The target is the ribonuclease P protein component from Bacteroidales: MVNKRYSLSKEERLSWKRYIDQLFAEGQSFVAFPLRVVYLPLEEQMQAPVSILISVSKKKFKRAVKRNLIKRQVREAYRVRKYDLIDPLTEKDKRMLVAFLYLDKEIHPFSDIEKAMTKALNILRDKA

The starting binder is a nanobody (VHH): EVQLLESGGGEVQPGGSLRLSCAASGFTISSNFMSWYRQAPGKQREWVSTINPSGNTSYAESVKGRFTISRDNAKNTLYLQMSSLRAEDTAVYYCARLEFIFSGGDVDFKHVWGQGTLVTVKP

Co-folded model of the target and the binder:
């Protein structure tokens, strides 16, 4: 049994412009409210099996403190369940780029984010 | 000016079919995530279906197998083919564009909405 780490490493952050451009040009999408999930499976042998970004609309949330709160909640929900996606991808020697877009104008309780993330990761696993 | 204009709504019997259209202007639908949403009276707007730039489609569980999203890139028009309609499908249907905005290492987004077209499935 592998000793699992639940922190998010630098390699798990989607920050490279080339990959971000590719994700939004070629990626597929679904909604697990209040999240829209954009994802793109990759065949490349690189970095972490999953790289994520989290986006919160500046039009809907003008204050950075609120956007950062929401990002922290979504990141936390992903972090604690991330191996639901990472393990199947690692087994298949595959990679995935994922963006989580926060759709609602209101701040949801963490339990709502957690339910949405669980649904999202189950769907993404089926796409791996 | 970006505009989305839905049409094709109306009254239909249970089990019937309708095709909704969304004529887009001011942008190219084939380069965007395009979606249908719906809102029944007294309820929150809910996601129905999306087609991405590469043409891949996705559907809410409640409409899978009954609804089909498509587009005509030459006419810059999005479609929703609805079949096996049920009373619970009664709602105002909205076309939506999801726009991504890249800004100095950050990714932002916004929705652009149409006015909606009413679909009524008679009880």
């Amino acid at each position: 049994m592998v000793n699992k780490r639940y922190s998010l490493s630098k390699e798990e952050r989607l920050s490279w412009k080339r990959y971000i451009d590719q994700l939004f040009a070629e990626g597929q999408s679904f909604v697990a409210f209040p999240l829209r999930v954009v994802y793109l499976p990759l065949e490349e042998q690189m970095q972490a099996p999953v790289s994520i970004l989290i986006s919160v609309s500046k039009k809907k949330f003008k204050r950075a403190v609120k956007r950062n709160l929401i990002k922290r909640q979504v990141r936390e929900a992903y972090r604690v369940r991330k191996y639901d996606l990472i393990d199947p991808l690692t087994e298949k020697d595959k990679r995935m780029l994922v963006a989580f877009l926060y759709l609602d104008k209101e701040i949801h309780p963490f339990s709502d984010i957690e339910k949405a993330m669980t649904k999202a990761l189950n769907i993404l696993r089926d796409k791996a | 000016e970006v505009q989305l204009l839905e049409s094709g709504g109306g009254e239909v019997q249970p089990g019937g079919s309708l095709r909704l259209s969304c004529a887009a202007s001011g942008f190219t639908i084939s380069s965007n995530f395009m979606s249908w949403y719906r809102q029944a009276p007294g309820k929150q707007r809910e996601w129905v279906s999306t087609i991405n730039p590469s043409g891949n489609t996705s559907y809410a569980e409640s409409v899978k197998g009954r609804f089909t999203i498509s587009r005509d890139n030459a006419k810059n028009t999005l479609y929703l083919q609805m079949s096996s309609l049920r009373a619970e499908d009664t709602a105002v249907y909205y076309c939506a564009r999801l726009e991504f905005i890249f800004s100095g290492g950050d990714v932002d987004f916004k929705h652009v909405w149409g006015q909606g077209t009413l679909v009524t499935v008679k009880p």

Residues are numbered sequentially along each chain. The nanobody's CDR1, CDR2 and nearby framework cover target strands carrying Gln28 to Val31, Arg36 and Val38. Its CDR3 reaches from the target's helical Ile20 and Phe24 across to Leu101 and the stretch from Ser55 to Lys58. Every structure and binding effect described here is computed, not measured. Each mutant is made from, and compared with, the best design so far, called the incumbent.

The first mutant combines Pro53Asn with Asp108Trp, and predicted affinity decreases sharply. Binder Pro53 only grazes the target, whereas Asp108 lies against target Lys58 and hydrogen-bonds to its backbone. Tryptophan may disrupt that arrangement, but the mutant cannot be placed reliably enough to tell.

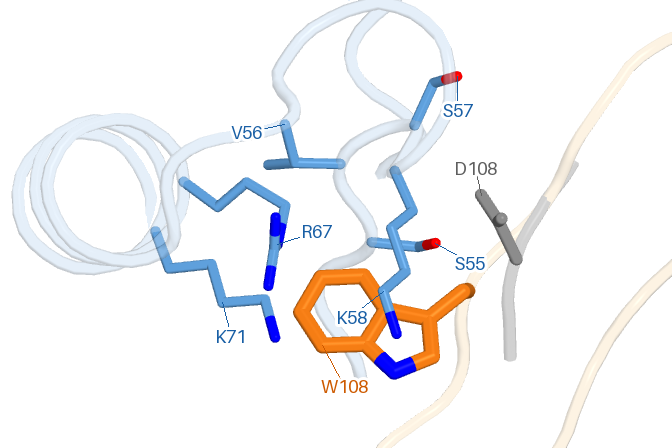
Asp108Trp near target Ser57 and Lys58, with the old side chain gray, the new one orange and target residues blue. Dashes in these pictures mark polar contacts in a single prediction; the discussion ignores those that don't recur across predictions.

His111Glu is expected to enhance affinity greatly. The histidine hardly reaches target Lys60, while glutamate forms a salt bridge with it, so charge pairing is the likely cause. Binder Asn52 also gains a hydrogen bond to the backbone of target Glu26. This mutant becomes the incumbent.

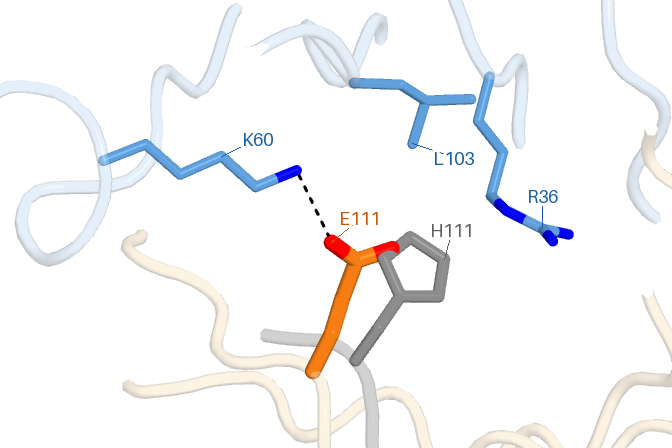
His111Glu with target Arg36, Lys60 and Leu103.

With Ser35Gln and Phe109Met, the predicted effect is strongly negative. Glutamine keeps the hydrogen bond to target Arg36. Methionine, however, leaves the ring's place along target Ser55 to Ser57 for Arg36 and Leu103, and binder Val107 loses hydrophobic contacts. Poorer CDR3 packing is plausible, though the changes cannot be separated.

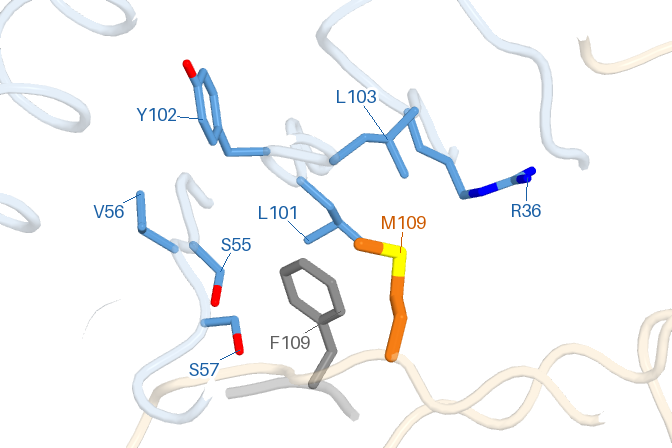
Phe109Met with target Arg36, Ser55 to Ser57 and Leu101 to Leu103.

The mutant carrying Asn52Asp and Phe109His is expected to be a much weaker binder. Aspartate bonds to the target backbone at Ser29 instead of Glu26 and Gly27. Histidine keeps the ring's neighbors and adds a bond to target Ser55. Binder Ser35 and Tyr37 both lose their bonds to target Arg36, which may contribute to the drop.

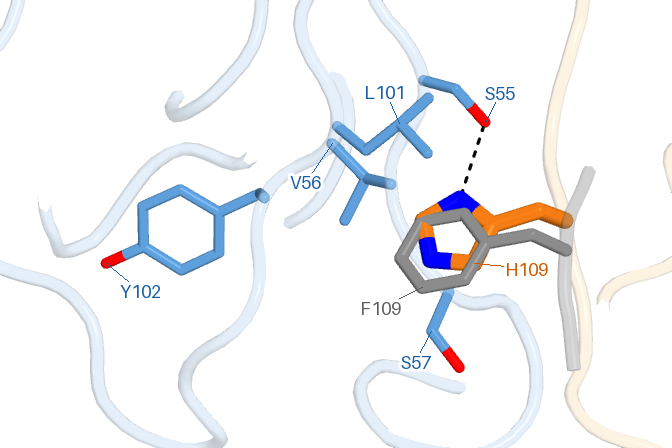
Phe109His with target Ser55 to Ser57, Leu101 and Tyr102.

Phe102Ile and Gly105Leu come together, and predicted affinity increases. Isoleucine retains contact with target Ile20 and adds Phe24. Where glycine has no steady partner, leucine lies across target Ser15, Trp16, Lys17 and Ile20. Either change could help by covering more of the helix, and both are carried forward.

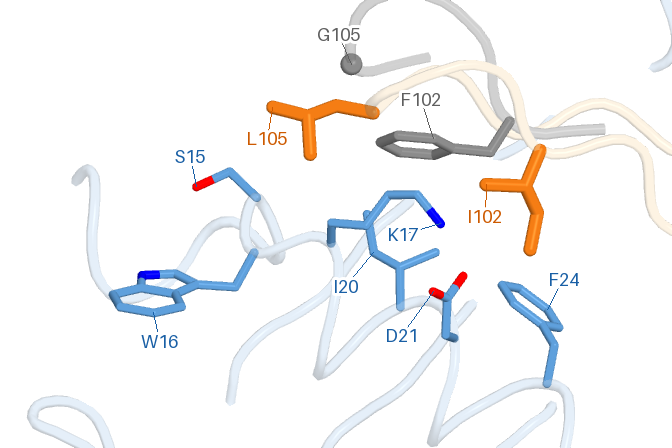
Phe102Ile and Gly105Leu with target Ser15 to Lys17, Ile20 and Phe24.

Leu105Ile with Val107Ile is expected to reduce affinity. Of its target partners, position 105 keeps only Ser15. Binder Ile107 retains valine's contacts and adds target Ile20, a reminder that an extra contact need not make a better design.

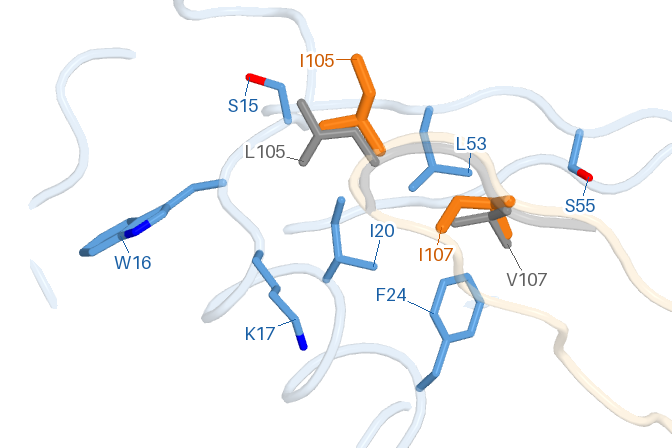
Val107Ile and Leu105Ile with target Ser15, Ile20, Phe24 and Leu53.

Leu105Ser leaves predicted affinity about the same, and the incumbent stays. Serine also touches only target Ser15, so leucine's wider reach seems to matter little, although a new contact between binder Phe33 and target Phe24 may compensate. By inference, Val107Ile is the likelier liability in the previous mutant.

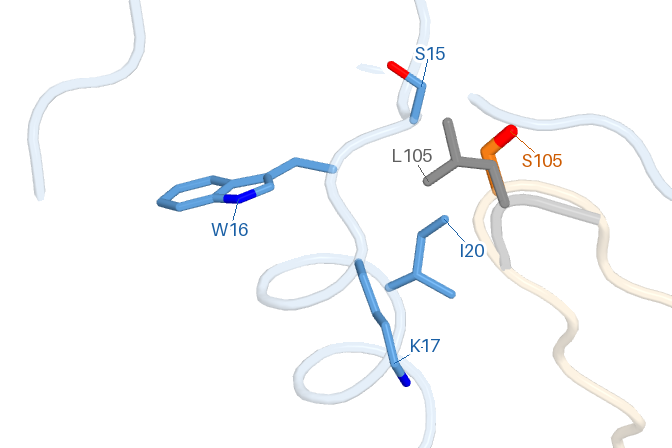
Leu105Ser with target Ser15, Trp16, Lys17 and Ile20.

Asn52Gln plus Ile102Val is inferior by the score. Glutamine keeps the bond to target Gly27 and adds bonds to Ser29. The shorter valine loses target Phe24, and binder Phe33 and Leu105 also shed contacts. The added hydrogen bonds may not repay the lost packing.

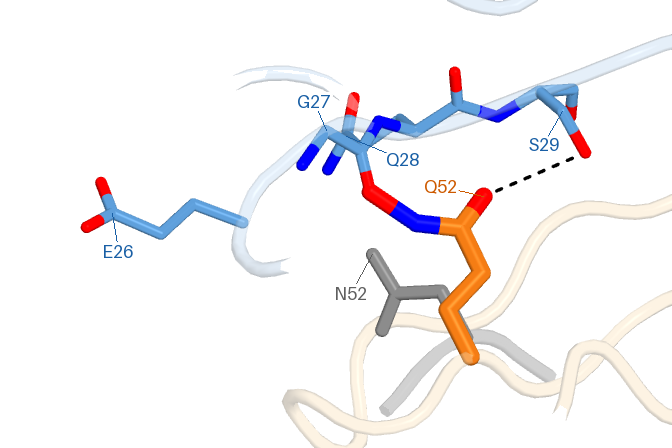
Asn52Gln with target Glu26 to Ser29.

For Asn56Ser with Phe109His, the predicted effect is negative. Serine rests against target Gln28 as asparagine does. Histidine keeps the ring's contacts and gains hydrogen bonds to target Ser55 and the Tyr102 backbone, while binder Leu105 loses target Ile20. These contacts explain little; burying a more polar ring may cost more than its bonds return.

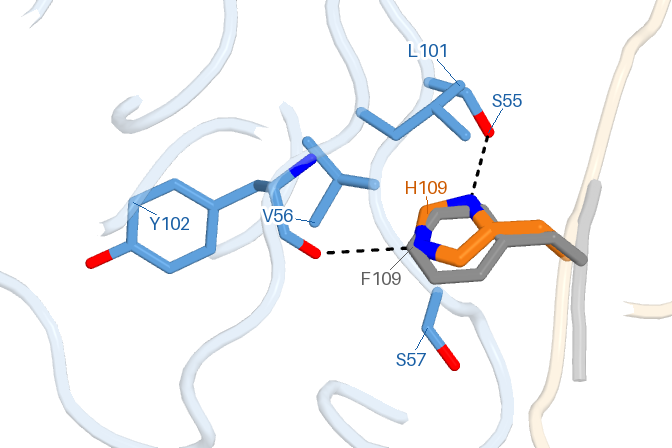
Phe109His beside target Ser55 to Ser57, Leu101 and Tyr102.

Ser35Arg on its own is expected to give a weaker binder. A small hydrogen-bond partner of target Arg36 becomes a long, positive side chain close to that same positive residue. The binder shifts, and its Tyr37 also loses hold of Arg36. Repulsion and crowding are the likely reasons.

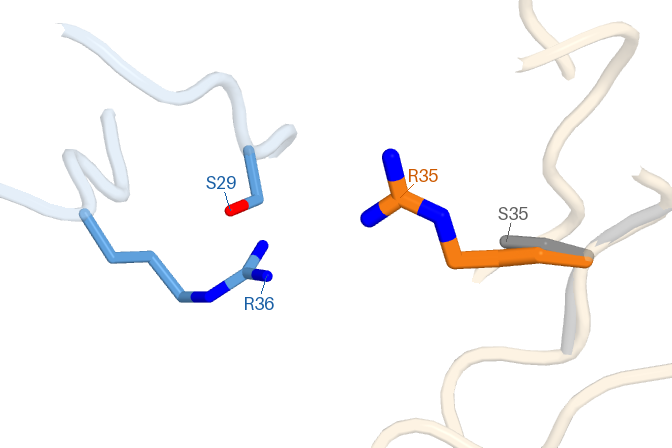
Ser35Arg with target Ser29 and Arg36, the old binder laid onto the new pose.

When Phe33Arg accompanies Leu105Thr, predicted affinity decreases steeply. Arginine trades the ring's packing against target Gly27, Ser29 and Val38 for bonds to the target backbone, and binder Ser35 and Thr50 let go of target Arg36. Threonine touches only target Ser15, like the tolerated serine, so suspicion falls mainly on Phe33Arg.

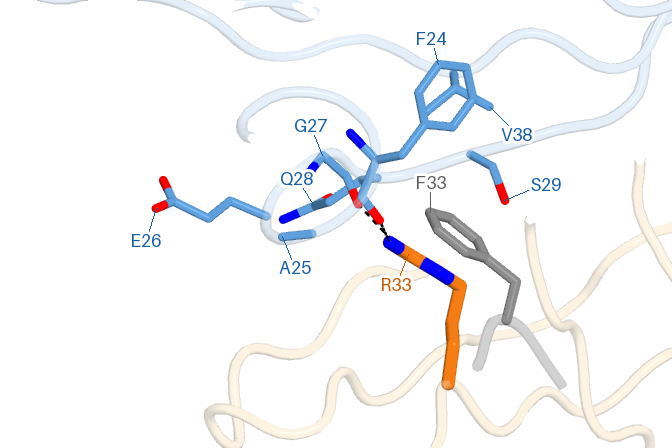
Phe33Arg with target Phe24 to Ser29 and Val38.

Ser35Lys with Asn52Phe is far inferior by the score. The nanobody sits differently, with lysine bonding to the backbone of target Phe24 rather than to Arg36. Phenylalanine leans on target Ala25 and Glu26, and the bond to Gly27 is gone. The original arrangement apparently cannot accommodate this bulkier pair.

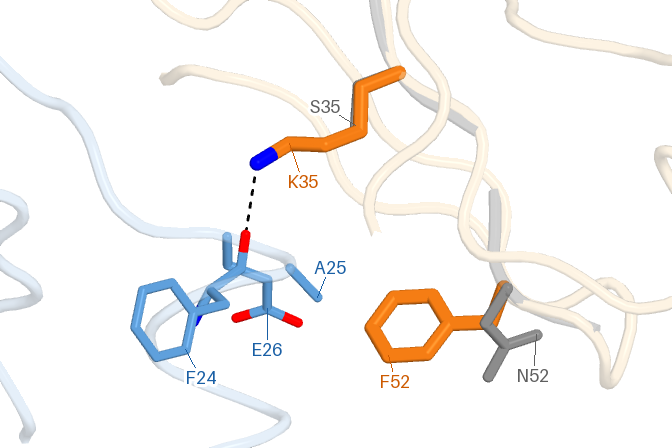
Asn52Phe and Ser35Lys with target Phe24 to Glu26, the old binder laid onto the new pose.

Together, Ser58Leu and Asp108His are expected to reduce affinity. Each removes a hydrogen bond to the target backbone, at Ser29 and Lys58 respectively. Leucine settles against target Gln28 and Phe30, histidine makes little contact, and the shifted binder loses bonds to target Arg36. The original polar residues may help keep the interface aligned.

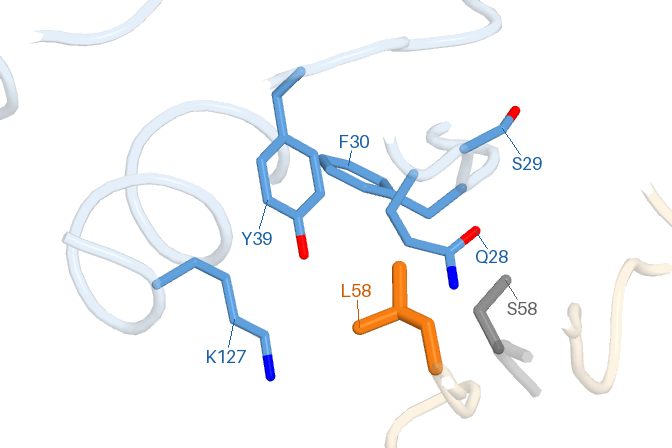
Ser58Leu with target Gln28, Ser29 and Phe30.

The predicted effect of Ser54Lys with Val107Pro is negative. Lysine reaches target Glu26, which serine only brushes. Proline retains target Phe24 and the backbone bond to Ser55 but loses Leu53, and binder Leu105 gives up most of its contacts. The rigid proline may be reshaping CDR3.

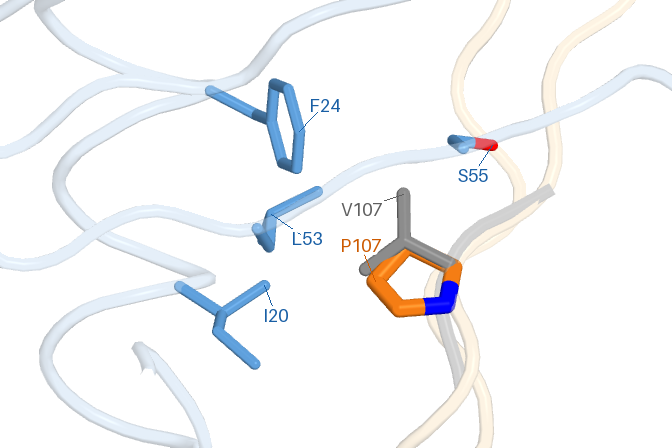
Val107Pro with target Ile20, Phe24, Leu53 and Ser55.

A mutant with Phe33Ser and Leu98Phe is expected to be a far weaker binder. Serine bonds to target Arg36 but forfeits the ring's contacts with Gly27, Ser29 and Val38. Binder Phe98 lies against Arg36 as leucine does, while binder Tyr37 loses its bond there. Lost packing, crowding around the arginine, or both could be responsible.

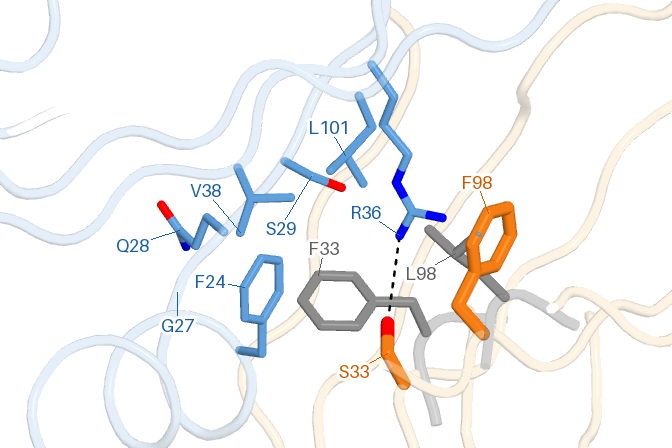
Phe33Ser and Leu98Phe with target Gly27, Ser29, Arg36 and Val38.

Ser54Arg with Phe100Ile is expected to enhance affinity. Arginine lies against target Glu26, where its charge may be welcome, although no salt bridge appears. Isoleucine keeps target Phe24 and releases Leu101, and binder Phe33 now touches Phe24 too. Neither change can be credited alone, and both join the incumbent.

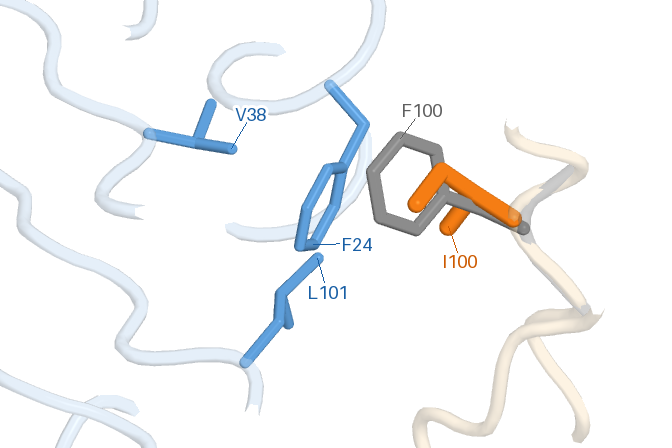
Phe100Ile with target Phe24, Val38 and Leu101.

For Pro53Met with Ile102Arg, the predicted effect is roughly neutral, so the incumbent stands. Methionine makes firmer contact with target Ala25. Arginine keeps target Ile20 and exchanges Phe24 for a salt bridge with Asp21, while binder Leu105 loses some packing. The gains and losses may cancel.

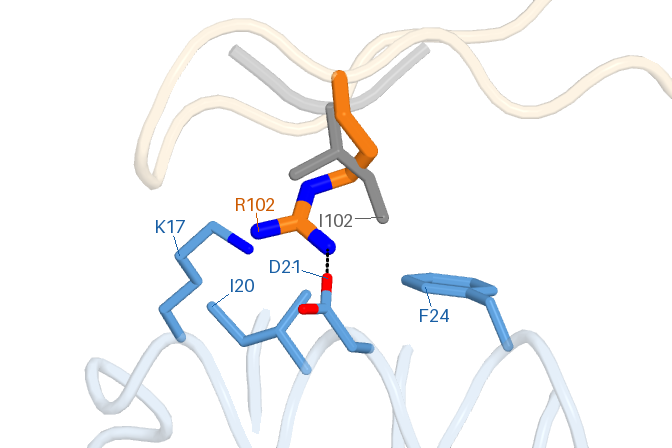
Ile102Arg with target Lys17, Ile20, Asp21 and Phe24.

The best design overall carries Ser54Arg, Phe100Ile, Phe102Ile, Gly105Leu and His111Glu. Its interface is modeled with confidence, and it is expected to be a much stronger binder than the start.

Its sequence is: EVQLLESGGGEVQPGGSLRLSCAASGFTISSNFMSWYRQAPGKQREWVSTINPRGNTSYAESVKGRFTISRDNAKNTLYLQMSSLRAEDTAVYYCARLEIIISGLDVDFKEVWGQGTLVTVKP

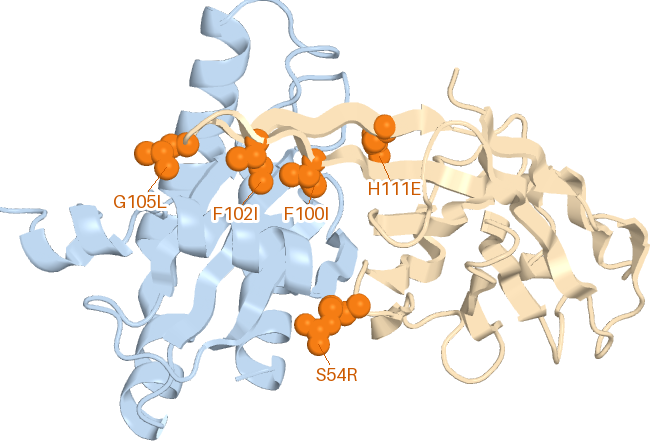
The whole final complex, with the target pale blue, the binder pale orange and side chains that differ from the start as orange spheres.

Against this target, the predictions most clearly favor glutamate at binder position 111, opposite target Lys60. They also favor keeping the binder's neutral hydroxyl residues Ser35, Tyr37 and Thr50 around target Arg36, and its Asn52, Ser58 and Asp108 bonded to the target backbone. The binder's Phe33 and Phe109 supply aromatic packing, while its Ile100, Ile102 and Val107 suit the hydrophobic surface around target Phe24. Binder Arg54 fits beside target Glu26, position 105 accepts serine as well as leucine, and position 102 appears to tolerate an arginine that reaches target Asp21.

The predictions disfavor a long, positive side chain at binder position 35. On the less certain evidence of paired changes, they also argue against replacing the binder's Phe33, Val107 or Phe109, or trading its hydrogen bonds to the target backbone for bulk.